The target was a bacterial acetoacetate decarboxylase: MSNHYEIQGQTVKLPVEVRDASSGTVMYRVDRQAACRIIPPEFEADESAPGQTQLCLVMVDYRDNDLGDYNEVGVVFFVRPKGQPEAEIGTYIHRLPVNQSFTQQAGLEIWGFPKTVEEIDFSVSENSATCVLTMGGEHALTLTLPRGGDAETAETPAVGYTLIEGSPHRIAFSRGGKQEGTHPGGDGVSLELGSHPMADELRSLGLPDLPPLLSSWSEHFFGTFGEVEKL

The starting binder was a nanobody: QLQLVESGGGLVQAGGSMRLSCAASGFTFTDNTGWHRQAPGKQRELVAKIEGGTTYYDDSVKGRFTISRDNTKNTVYLQMNSLKVEDTAVYYCAARRKYGQLSLFYWGQGTQVTVSS

The site lay across target strands bearing a nonpolar patch, including Met27, Cys56, Phe78 and Leu214, along with polar residues such as Arg29, Gln54 and Glu180. The nanobody's CDR3 loop covered this surface, while its framework met the target loop from Asp46 to Pro50. Residues are numbered sequentially along each chain, not by an antibody scheme. All structures, and the binding outcomes drawn from them, were computed rather than measured.

## Round 1: S103Y

S103Y was a large gain for predicted binding. The binder's serine had only grazed target Met27 and Gln54. Tyrosine lay against Met27, Thr182, Leu214 and Ser216, and its backbone hydrogen-bonded to Gln54, so the ring probably covered surface that serine had left bare. Nearby, binder Lys98 gained a salt bridge to target Glu180. The change was carried forward.

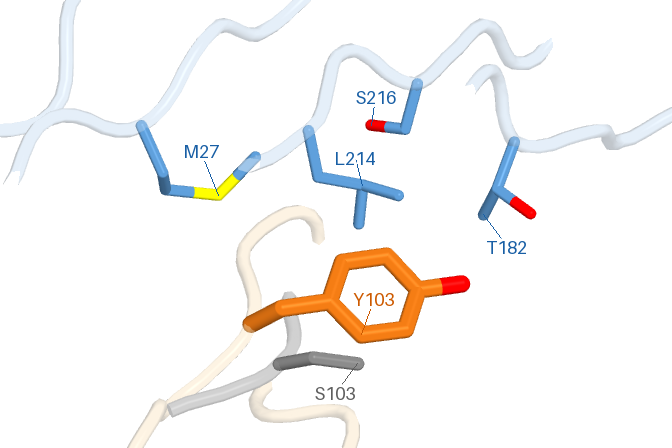
S103Y beside target Met27, Thr182, Leu214 and Ser216, with the old side chain gray, the new one orange and target residues blue. Here and below, any dashes link polar atoms that lie close in one sampled model; the text follows the consensus of the predictions, so the two can differ.

## Round 2: Q101G+F105E

Variant Q101G+F105E was predicted to be affinity-enhancing and became the running best. Glycine gave up the hydrogen bonds from binder Gln101 to target Thr25 and Arg175. Glu105 lost the phenylalanine's packing against target Met27, Leu213 and Leu214, but its backbone kept a hydrogen bond to Gln54 and added one to Arg29. Glycine may have eased the loop's turn, or glutamate may have suited the nearby arginine; neither change was tested alone.

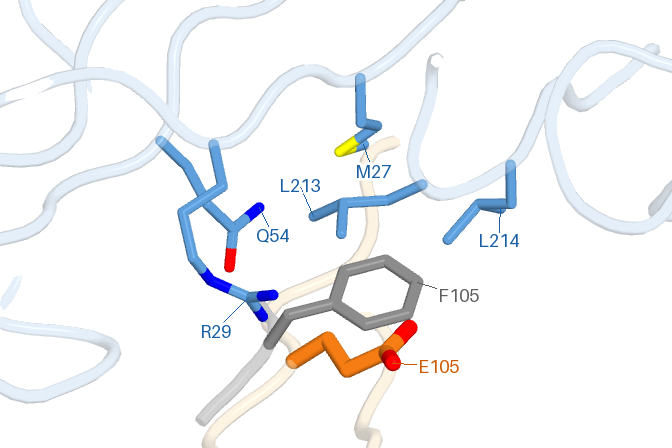
F105E with target Met27, Arg29, Gln54, Leu213 and Leu214.

## Round 3: K98R

K98R yielded a binder expected to grip the target about as firmly as the running best. Both side chains formed a salt bridge with target Glu180 and a hydrogen bond with Thr153. Arginine added packing on Thr153 without evident benefit, suggesting that either long cation sufficed. Lys98 was retained.

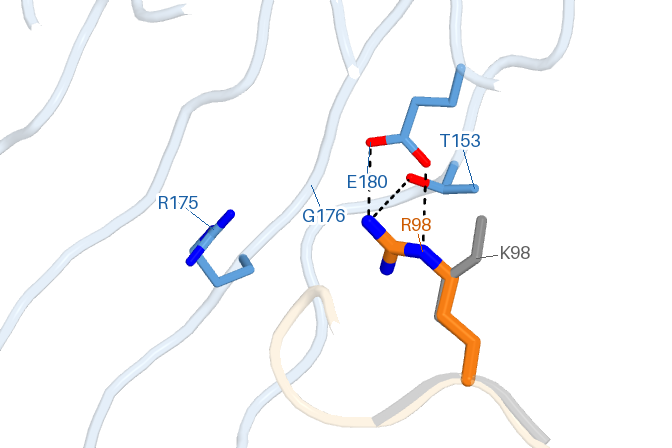
K98R with target Thr153, Arg175, Gly176 and Glu180.

## Round 4: R96Y

Here R96Y lowered predicted binding. Binder Arg96 had only brushed target Leu214, and tyrosine found no lasting partner on the target. So small a difference in contacts did not explain the loss. Arg96 stayed.

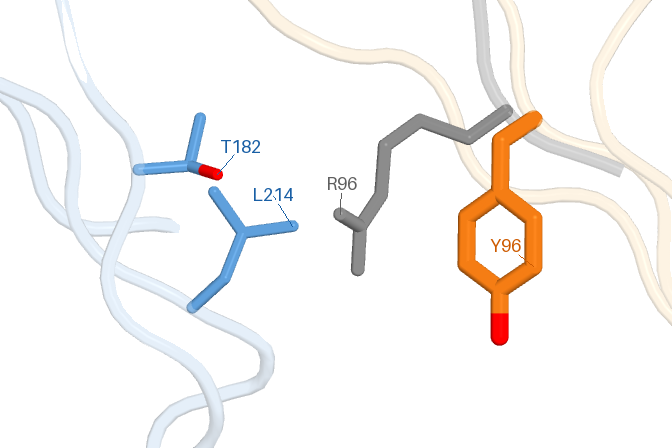
R96Y with target Thr182 and Leu214.

## Round 5: Y99F

Y99F likely disfavored complex formation, according to the prediction. Binder Tyr99 had hydrogen-bonded to target Glu88 and to the backbone of Ile89 and Val159. Phenylalanine, lacking the hydroxyl, lost these bonds while packing more widely, adding Phe78, Gly90, Thr91 and Phe173. The extra packing apparently could not replace the polar anchoring, and tyrosine was kept.

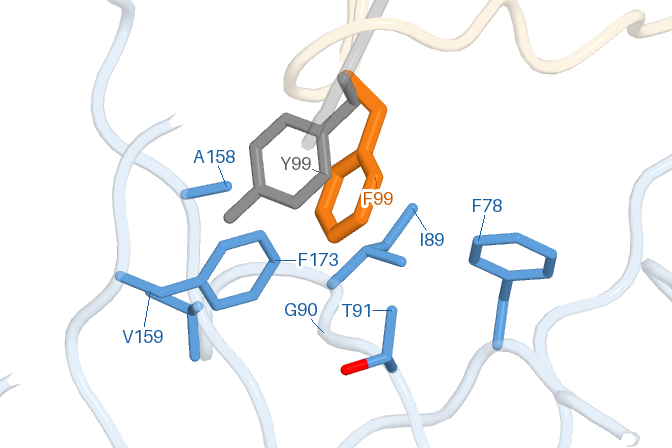
Y99F with target Phe78, Ile89, Gly90, Thr91, Ala158, Val159 and Phe173.

## Round 6: L104I

L104I was a gain for modelled binding and joined the running best. Both isomers rested on target Phe78 and Ile89, so the local contacts offered no explanation. Farther away, binder Gln1 gained a backbone hydrogen bond to target Glu47, and binder Leu2 settled against Glu47 and Ala49, while binder Tyr106 let go of target Asp46. Isoleucine branches closer to the backbone and may have subtly altered how the nanobody sat.

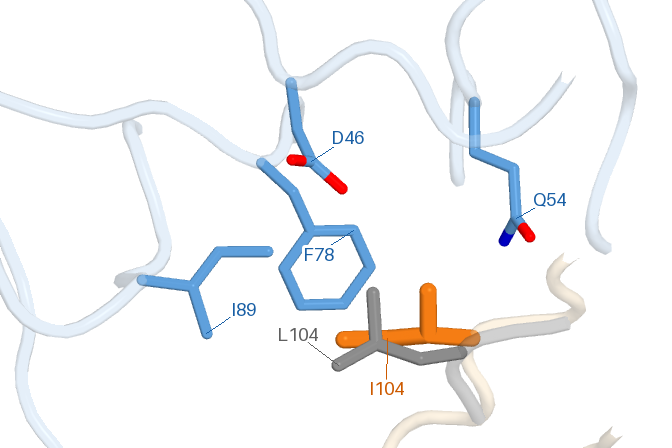
L104I with target Asp46, Gln54, Phe78 and Ile89.

## Round 7: L102W+Y103W

Variant L102W+Y103W was computed to be strongly affinity-lowering and was dropped. Binder Leu102 had fitted against target Thr25, Met27, Cys56 and Phe78; tryptophan left Thr25 and reached on to Thr91, Phe173 and Arg175. Binder Trp103 hydrogen-bonded to target Thr182 but lost the tyrosine's contacts with Met27, Ser216 and Gln54. The binder's new N-terminal contacts also disappeared. The larger rings may have displaced the loop, though their effects could not be separated.

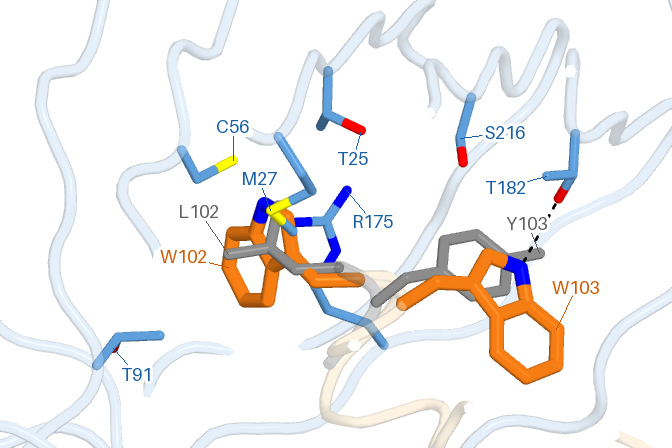
L102W+Y103W with target Thr25, Met27, Cys56, Thr91, Arg175, Thr182 and Ser216.

## Round 8: E105R

E105R yielded a binder predicted to grip far less firmly than the running best. The backbone at position 105 still bonded to target Gln54 but no longer to Arg29, and the N-terminal contacts with target Glu47 and Ala49 were lost. Repulsion between the new arginine and Arg29 was a plausible cause. Glu105 remained.

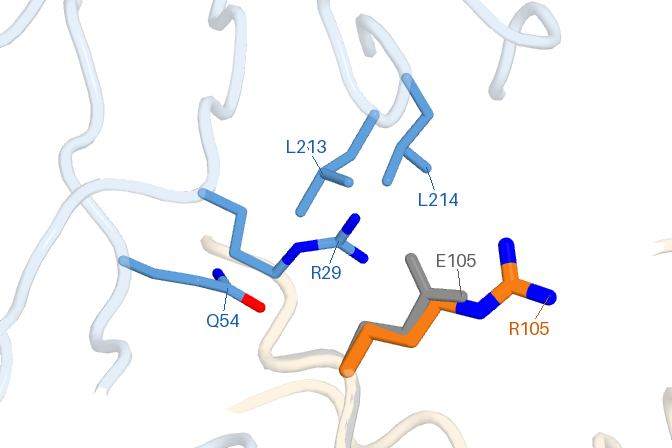
E105R with target Arg29, Gln54, Leu213 and Leu214.

## Round 9: E105I

Here E105I kept predicted binding about steady. Isoleucine preserved the backbone hydrogen bonds to target Arg29 and Gln54 and added packing against Leu213 and Leu214. That addition may have been offset as binder Arg96 parted from target Leu214 and binder Leu102 from target Met27. A negative charge thus seemed dispensable at this position. The running best was unchanged.

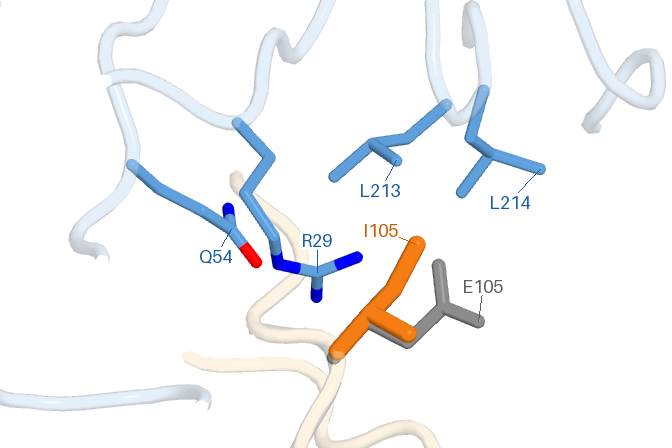
E105I with target Arg29, Gln54, Leu213 and Leu214.

## Round 10: E105L

E105L likely left complex formation unaffected, as modelled, and was not adopted. Like isoleucine, leucine kept the backbone bonds to target Arg29 and Gln54 and touched Leu213 and Leu214, while binder Leu102 lost target Met27. Because those bonds came from the main chain, quite different side chains could apparently support them.

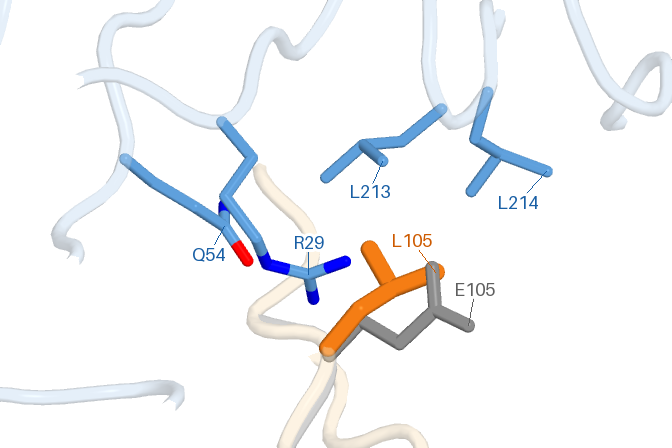
E105L with target Arg29, Gln54, Leu213 and Leu214.

## Round 11: G100V+I104Y

G100V+I104Y was a large loss for predicted binding and was discarded. Binder Gly100 had lightly touched target Ala158, Phe173 and Arg175, and binder Ile104 had rested on target Phe78 and Ile89. The variant could not be placed reliably on the target, so its contacts were unknown. Both changes added bulk, but crowding remained only a conjecture.

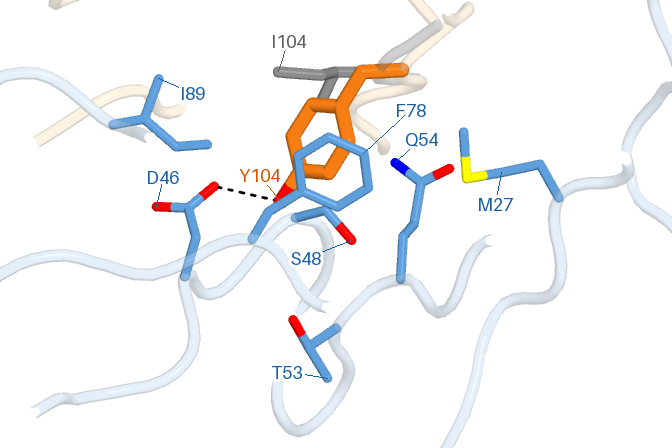
I104Y with target Met27, Asp46, Ser48, Gln54, Phe78 and Ile89.

## Round 12: L102F+I104F

Variant L102F+I104F was predicted to be sharply affinity-lowering. Binder Phe102 kept target Cys56 and Phe78 and reached Thr91, but lost Thr25 and Met27. Binder Phe104 met the same target residues as isoleucine had, yet the N-terminal contacts with Glu47 and Ala49 vanished. Rigid rings may have fitted around target Phe78 less well than branched aliphatic chains, though neither change could be blamed alone. Neither was kept.

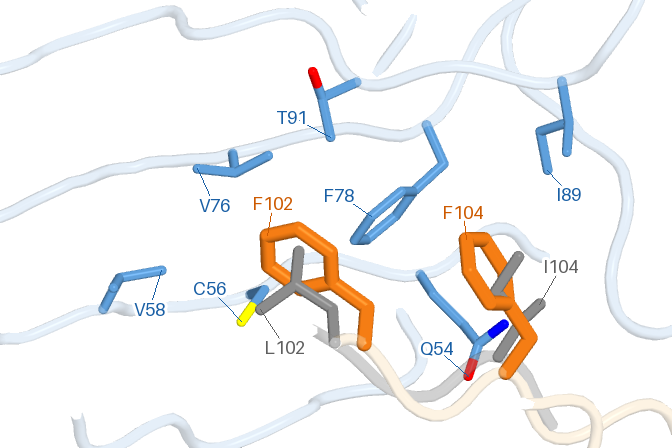
L102F+I104F with target Gln54, Cys56, Val58, Val76, Phe78, Ile89 and Thr91.

## Round 13: R96F+Y99R

R96F+Y99R yielded a binder expected to hold the target much less firmly than the running best. Phe96 touched target Leu214, as Arg96 by then did. Binder Arg99 merely skimmed target Phe78, Glu88 and Ile89, without the tyrosine's hydrogen bonds or packing, and the N-terminal contacts with Glu47 and Ala49 were lost. Removing the tyrosine probably mattered, but an aromatic ring at 96 had also fared poorly alone. The pair was set aside.

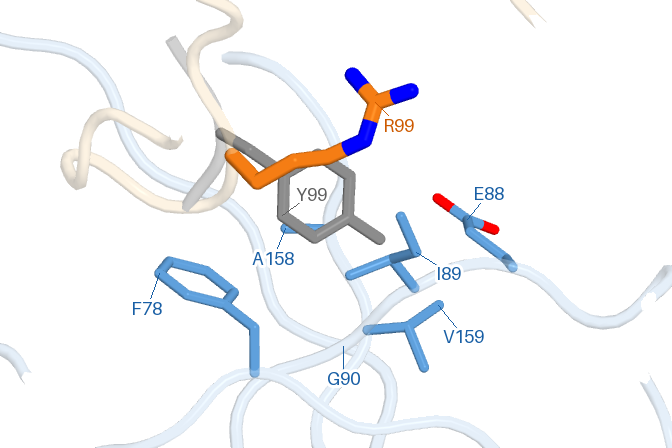
Y99R with target Phe78, Glu88, Ile89, Gly90, Ala158 and Val159.

## Round 14: Y99M+I104F

Here Y99M+I104F greatly lowered computed binding. Binder Met99 lay against target Ile89 and Gly90 but made none of the tyrosine's hydrogen bonds. Binder Phe104 kept target Phe78 and lost Ile89, while binder Leu2 shifted from target Glu47 and Ala49 to Ile89. Lost polar anchoring and a poorer fit may both have contributed. Neither change was carried forward.

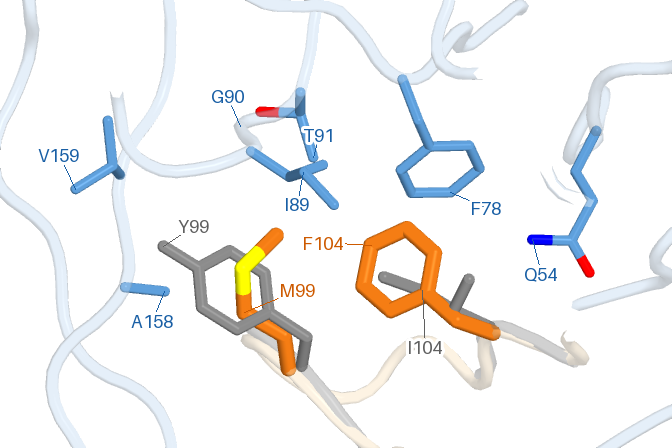
Y99M+I104F with target Gln54, Phe78, Ile89, Gly90, Thr91, Ala158 and Val159.

## The resulting design

The best design, reached in round 6, carried Q101G+S103Y+L104I+F105E and was predicted to bind far better than the start, with a confidently modelled interface.

Its sequence was: QLQLVESGGGLVQAGGSMRLSCAASGFTFTDNTGWHRQAPGKQRELVAKIEGGTTYYDDSVKGRFTISRDNTKNTVYLQMNSLKVEDTAVYYCAARRKYGGLYIEYWGQGTQVTVSS

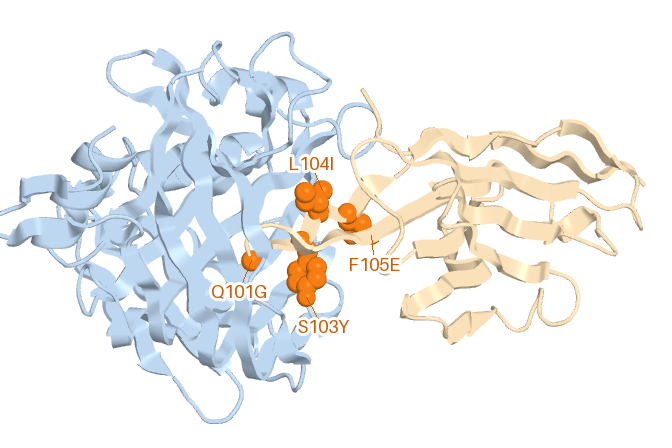
The whole final complex, with the target pale blue, the binder pale orange and the side chains that differ from the start as orange spheres.

The predictions favored a CDR3 that combined polar anchors with moderately sized nonpolar side chains. On the binder, they favored tyrosine at 103 to cover target Met27 and Leu214, and tyrosine at 99 to hydrogen-bond with target Glu88 and the nearby backbone. Leucine at 102 and isoleucine at 104 suited the surface around target Phe78. Lysine or arginine at 98 paired equally well with target Glu180. Glutamate, isoleucine or leucine served at 105, each preserving backbone bonds to target Arg29 and Gln54, while glycine at 101 was supported only as part of a paired change. The best design also held its N terminus and Trp107 against the target loop from Asp46 to Pro50.

The predictions argued against arginine at 105, tyrosine at 96 and replacing Tyr99. Every paired change that put a larger ring at 102, 103 or 104 also fared far worse, even where that ring reached more of the target.